The target is wheat alpha-amylase inhibitor 0.28 (Triticum aestivum), and the binder is a helical minibinder of 86 residues.

Target sequence: SGPWSWCNPATGYKVSALTGCRAMVKLQCVGSQVPEAVLRDCCQQLADINNEWCRCGDLSSMLRSVYQELGVREGKEVLPGCRKEVMKLTAASVPEVCKVPIPNPSGDRAGVCYGDWAAYPDV

Starting binder sequence: NNSMTLEELERIVRSMPLEPDLKQMAIDIIKFIMNVAKYIAPSRRRRWYKPPLRYLIYKLRKKGPDDPAAAELIKIIQKMIKDMPN

The site is a helical face of the target with nonpolar V86 and L89 at its center, next to T90 and S93. Target R83 and E85 lie at one end and E96 and V97 at the other, with loops around V34 and D108 to V112 alongside. The starting binder covers this face with its second helix, which carries D28, F32 and Y39, and its third, which carries R44, W48, P51, P52, Y55 and K59. Nothing here is measured: every structure and outcome is a prediction. Each trial makes replacements in the incumbent, the best design so far, and is compared with it.

Trial 1, I40V, ranks lower than the starting design. In the binder loop between the second and third helices, isoleucine rests against target E96 and V97. Valine, one carbon shorter, reaches only E96, and the hydrogen bond from binder W48 to target S93 also disappears. The extra reach of isoleucine probably matters here.

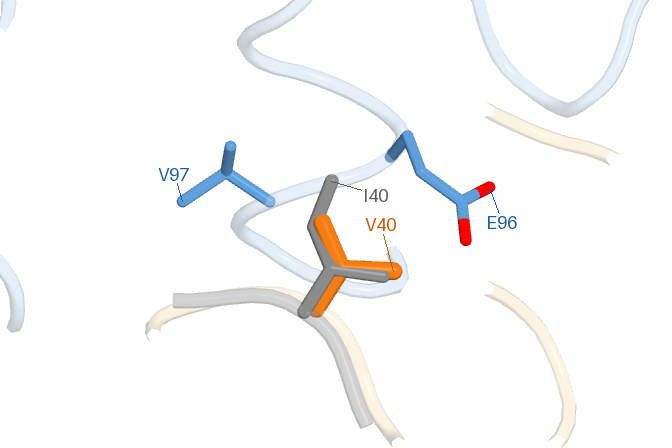
I40V beside target E96 and V97, with the old side chain in gray, the new one in orange and target residues in blue. The close-ups each come from a single predicted structure, whose polar contacts are dashed; the text counts only contacts that most of the models share.

In trial 2, P52N is computed to be unfavorable. Proline in the third helix lies against target L89, whereas asparagine hydrogen-bonds to target R109. The binder shifts, separating its M25 from target R83 and E85 and its I29 from target L89. In this setting, the polar contact apparently does not repay the loss of packing on the leucine.

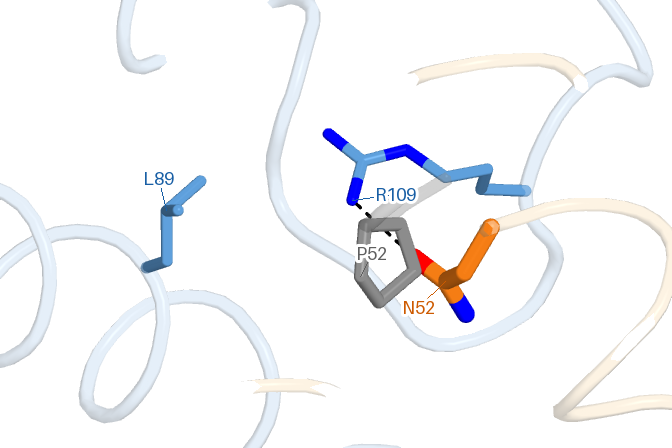
P52N with target L89 and R109.

Trial 3 combines R47A/Y49R/P51A/Y55Q in the third helix and ranks lower. Binder A47 only grazes target A110, A51 keeps target V112 but leaves R109, and Q55 exchanges target E85 for W117. Position 49 has no lasting contact either way. Binder K59 also loses its salt bridge to target E85. Thinner contact around that glutamate may contribute, but no single replacement can be blamed.

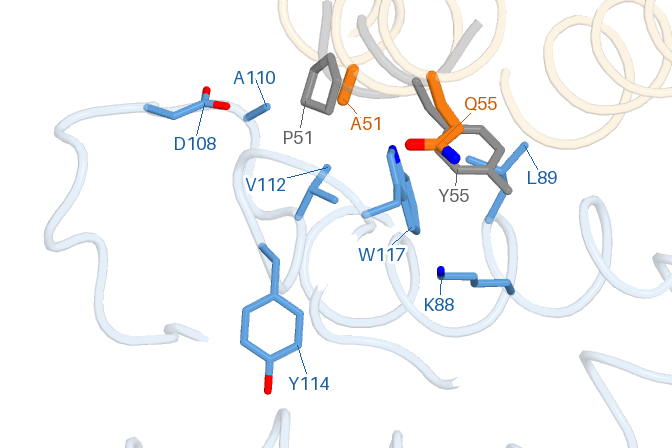
Y55Q and P51A with target residues including L89, V112 and W117.

W48K, in trial 4, is predicted to be damaging. Tryptophan in the third helix covers target S93 and E96 and hydrogen-bonds to the serine. Lysine forms a salt bridge with E96 and lets go of S93, while the binder moves and its Y39, I40 and R47 each lose some packing. That rearrangement may cost more than the charge pair returns.

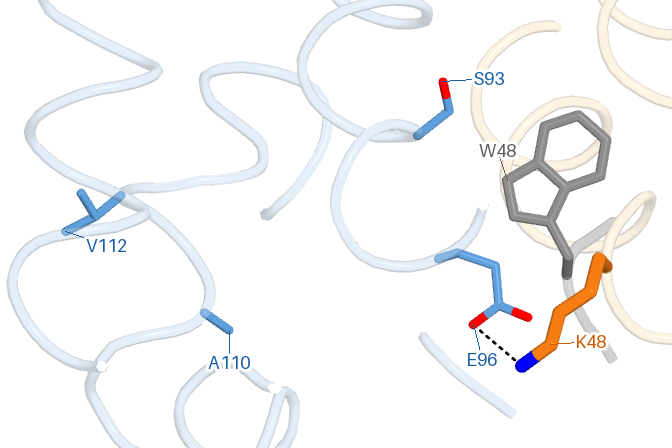
W48K near target S93, E96, A110 and V112.

Trial 5 makes Y55M, which ranks lower. Tyrosine lies against target E85 and L89, while the flexible methionine keeps L89 and turns to target K88 and Y114. Binder R54 gains a salt bridge to target D108 as binder K59 loses its own to E85. With gains as well as losses, the contacts do not clearly explain the result.

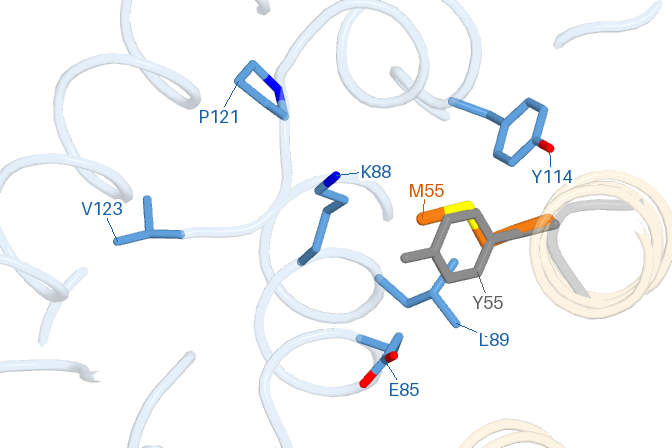
Y55M among target E85, K88, L89 and Y114.

With Y55W, trial 6 ranks far lower. The larger ring touches target K88, L89, W117 and A118, but no longer E85. Elsewhere, binder M25 leaves target E85, binder Y39 leaves target V97, and binder W48 loses its hydrogen bond to target S93. Accommodating the indole plausibly loosens distant parts of the interface.

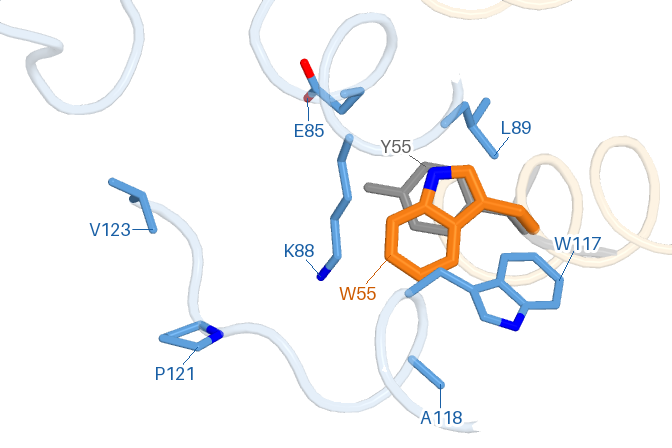
Y55W with target E85, K88, L89, W117 and A118.

In trial 7, P51V is computed to be favorable. Proline contacts target R109 and V112, and valine contacts V112 and Y120. Valine offers this nonpolar patch a branched side chain and restores a backbone NH to the helix, either of which could help. Binder K63 also moves away from the like charge of target R83. The P51V design becomes the incumbent.

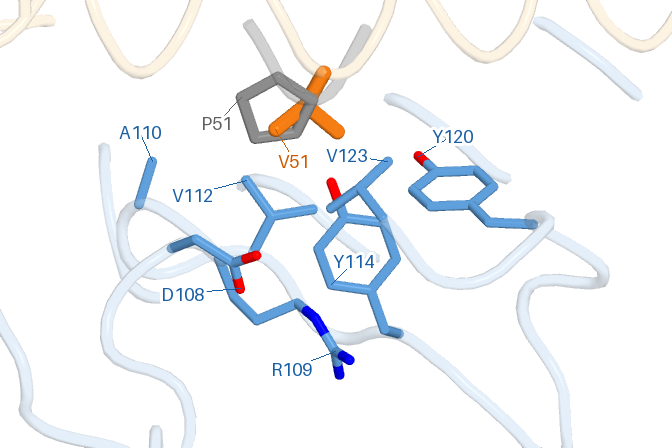
P51V with target residues including R109, V112 and Y120.

Trial 8, F32W, is predicted to be tolerated, ranking about level with the incumbent. From the second helix, phenylalanine meets target V86, L89 and T90. Tryptophan keeps these, reaches S93 and hydrogen-bonds to T90, but binder W48 loses its packing against S93 and binder V51 leaves target Y120. The changes may cancel, and F32 stays.

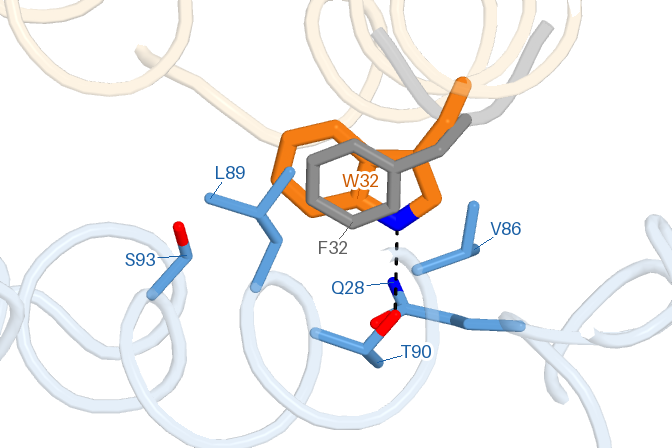
F32W facing target V86, L89, T90 and S93.

The set M25Y/D28Q/R54W/Y55V, trial 9, is computed to be strongly unfavorable. At binder position 28, the salt bridge to target R83 gives way to hydrogen bonds with target E77, R83 and the G81 backbone. Binder Y25 adds contact with target E85, W54 hardly reaches target D108, and V55 keeps target L89 but leaves E85 and Y120. The lost charge pair and reduced packing are possible causes, though the trial cannot separate them.

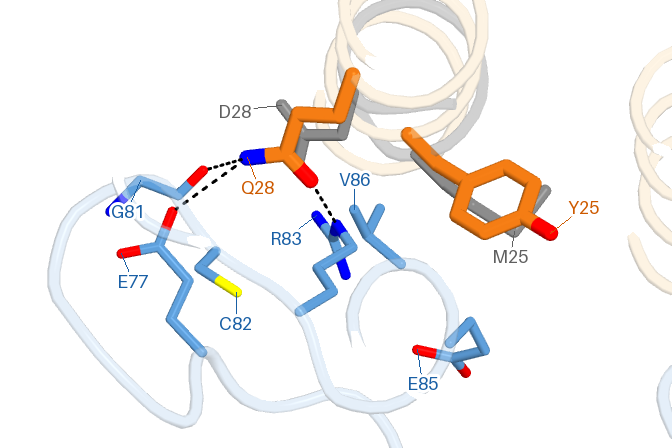
D28Q and M25Y near target E77, G81, R83 and E85.

Trial 10 introduces V51A/Y55Q/Y58L/P68K and ranks far lower. Binder A51 and Q55 both leave target Y120 and meet Y114, with Q55 also giving up E85. Binder L58 lacks the tyrosine's contact with target P121, and position 68, in the fourth helix, stays clear of the target. Shrinking several side chains along the third helix may erode its fit, although an effect of P68K on the fold cannot be excluded.

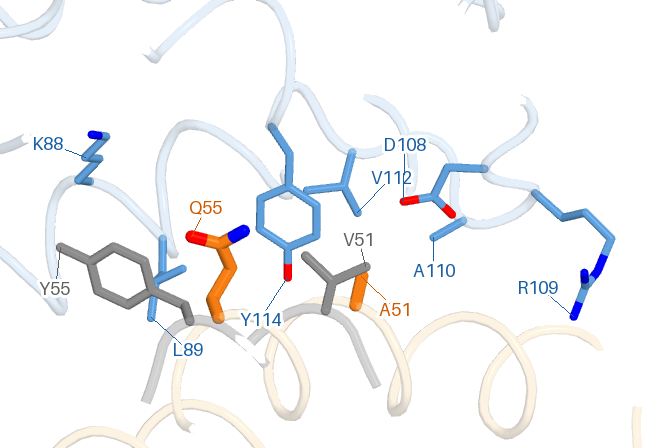
V51A and Y55Q with target residues including L89, V112 and Y114.

F32H, in trial 11, is predicted to be damaging. Histidine retains the packing against target V86 and L89 and hydrogen-bonds to T90 and the V86 backbone. These local contacts do not explain the decline. The cost may lie in the third helix, where binder W48, V51 and P52 lose packing against target S93, Y120 and L89, respectively.

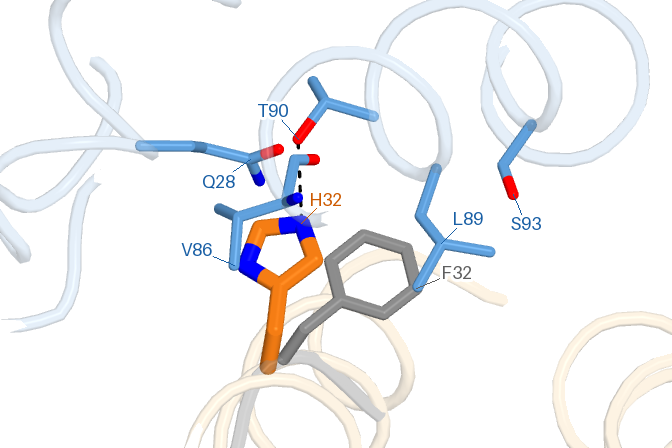
F32H beside target V86, L89 and T90.

Trial 12, F32N, ranks higher. Asparagine gives up the ring's contact with target L89, stays against V86 and hydrogen-bonds to T90. Binder V36, a helical turn away, now also touches T90. Tryptophan and histidine bond to the same threonine without benefit, so that bond is not a sufficient explanation; the smaller side chain may let the neighboring helix surface settle closer. The incumbent now carries F32N/P51V.

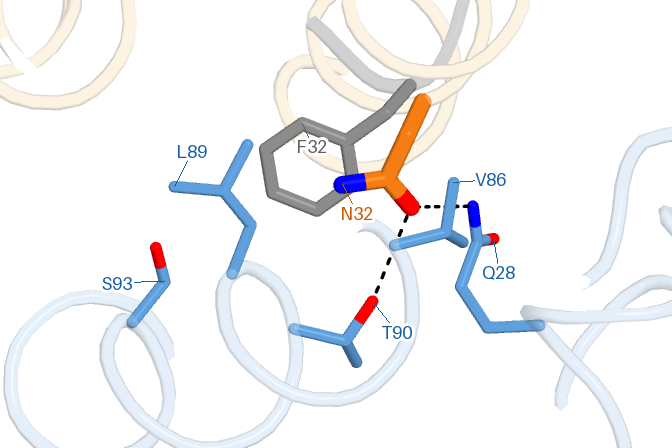
F32N with target V86, L89 and T90.

In trial 13, N32A/I33M/W48F/P52N is predicted to be slightly advantageous. Binder A32 touches target V86 and L89 without bonding to T90, and M33 just brushes L89. Binder F48 still covers target S93 and E96 but lacks the tryptophan's hydrogen bond. Binder N52 keeps target L89 and hydrogen-bonds to Y114, unlike its arrangement in trial 2, which suggests that its effect depends on its neighbors. No replacement earns the credit alone, and all four join V51 in the new incumbent.

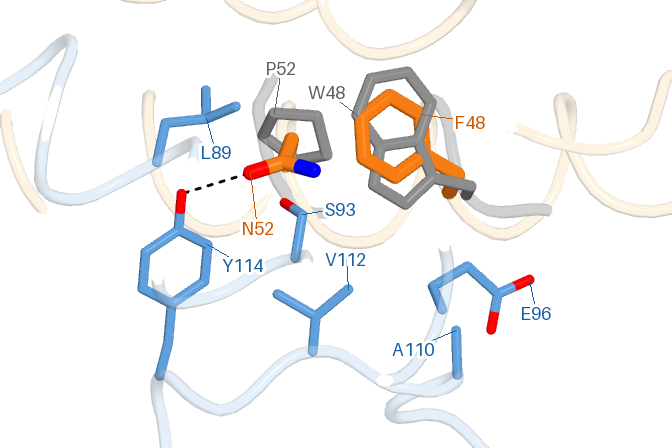
W48F and P52N with target L89, S93, E96 and Y114.

Y39N is computed to be unfavorable in trial 14. Near the end of the second helix, tyrosine lies against target V34 and V97 and hydrogen-bonds to the V34 backbone. Asparagine makes only glancing contact with target Q28, L39 and V97, and binder I40 and R44 lose packing against target E96. The amide is probably too short to do the tyrosine's work.

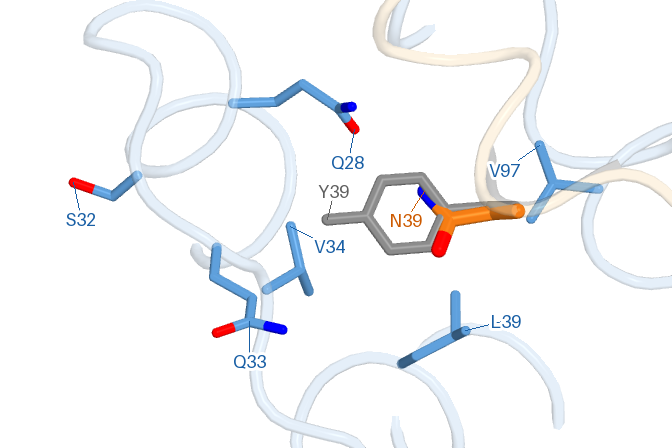
Y39N near target Q28, V34, L39 and V97.

Trial 15 makes Y55Q alone and leaves the ranking essentially unchanged. In this incumbent, tyrosine hydrogen-bonds to target E85 and K88 and leans on K88 and Y114. Glutamine retains only Y114, while binder K59 gains a salt bridge to target E74. The tyrosine's hydrogen bonds thus appear dispensable in this background, which cautions against blaming Y55Q for trials 3 and 10. The incumbent keeps Y55.

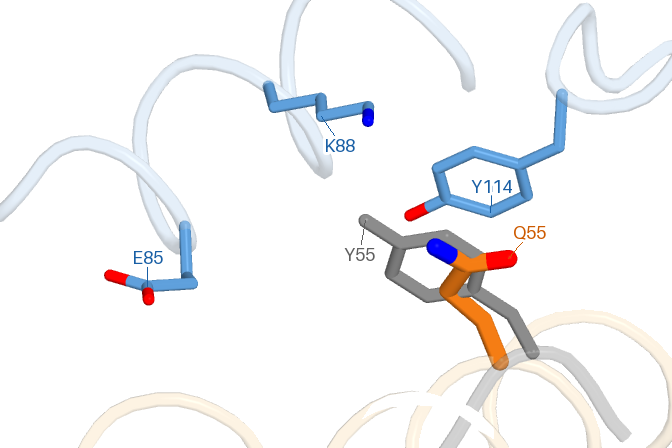
Y55Q beside target E85, K88 and Y114.

In trial 16, R47A is predicted to be tolerated, with no clear gain. Alanine still touches target A110 but cannot form the arginine's salt bridge to E96. Binder R44, which also pairs with that glutamate in the incumbent, may make the bridge redundant, and new contacts with target S106, D108 and R109 may compensate. R47 is retained.

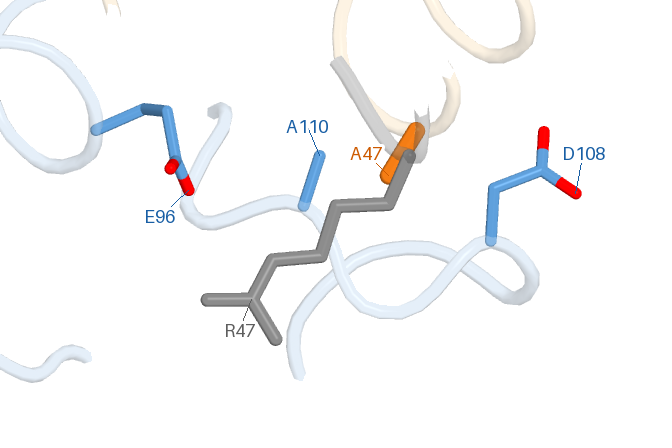
R47A with target E96, D108 and A110.

Trial 17, A32Y, ranks lower. Alanine sits against target V86 and L89, whereas tyrosine leaves V86 and extends over L89, T90 and S93. Binder V36 loses contact with target Q28 and L89. The ring seems to disturb a close approach of the second helix, in keeping with asparagine outranking the aromatic residues tried earlier.

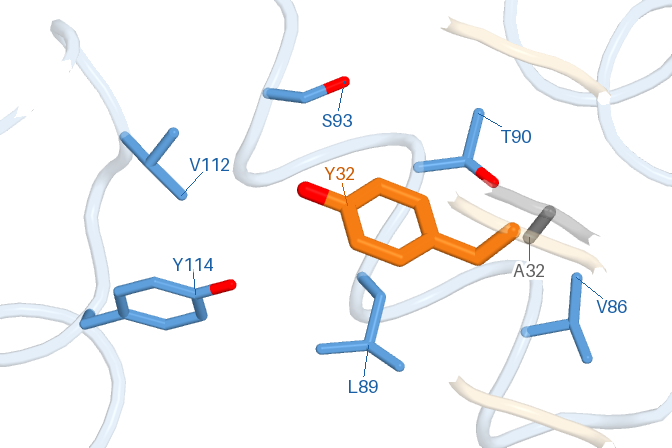
A32Y facing target V86, L89, T90 and S93.

With F48S, trial 18 ranks about the same as the incumbent. Phenylalanine covers target S93 and E96, while serine scarcely reaches E96 and V112. Binder M33 settles against target L89, and binder V36 moves from target L89 and T90 to S93. This repacking may make up for the missing ring, and it suggests that the W48K result reflects more than a loss of aromatic surface. F48 stays.

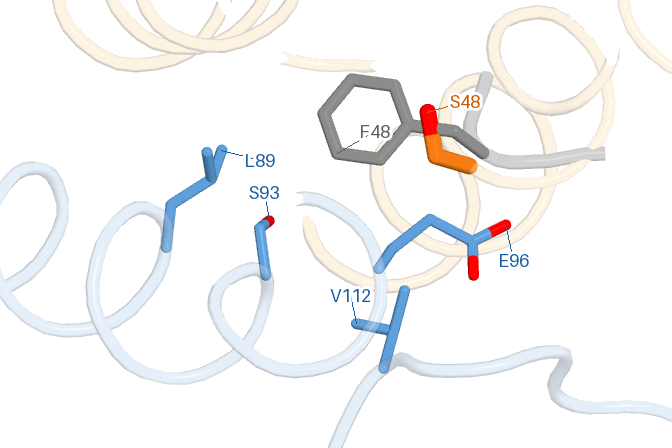
F48S near target L89, S93, E96 and V112.

A41Q, in trial 19, is computed to be neutral. Alanine in the binder's connecting loop has no persistent contact, and glutamine only skims target K99. Binder R47 loses its salt bridge to target E96, again without evident cost. Position 41 appears peripheral, and the replacement is not carried forward.

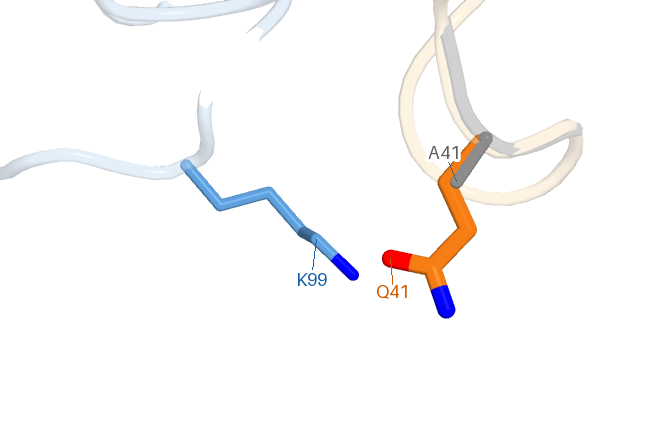
A41Q beside target K99.

The best design overall is the incumbent from trial 13, which ranks far higher than the start and has a confidently predicted interface. It differs from the start by F32A/I33M/W48F/P51V/P52N.

Final binder sequence: NNSMTLEELERIVRSMPLEPDLKQMAIDIIKAMMNVAKYIAPSRRRRFYKVNLRYLIYKLRKKGPDDPAAAELIKIIQKMIKDMPN

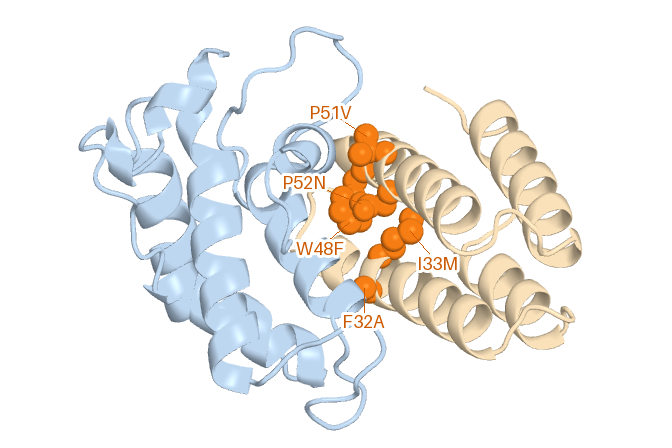
The final complex, with the target in pale blue, the binder in pale orange and the side chains that differ from the start as orange spheres.

Against this target, the predictions favor a close fit over the nonpolar center of the site. Binder position 32 does best with a small residue, asparagine or, in the final combination, alanine, with binder V36 lying against target L89 and T90 in the best design. Toward target V34, E96 and V97, reach appears to matter: tyrosine at binder position 39 and isoleucine at 40 both outrank shorter replacements. On the third helix, valine is preferred to proline at position 51, facing target V112. Asparagine at 52 is supported only in the combination where it keeps target L89 and bonds to Y114.

Complementary charges line the rim in the best model, pairing binder D28 with target R83, R44 with target E96, K59 with target E85 and K63 with target E74, although none of these binder residues is varied alone. In the final background, A47, S48, Q41 and Q55 are each tolerated individually in the binder. The predictions disfavor histidine or tyrosine at binder position 32, lysine at 48, methionine and especially tryptophan at 55, and the combinations tried that shrink several contacting side chains of the third helix. They favor keeping the surrounding packing intact over adding a hydrogen bond or salt bridge that shifts the binder on its site.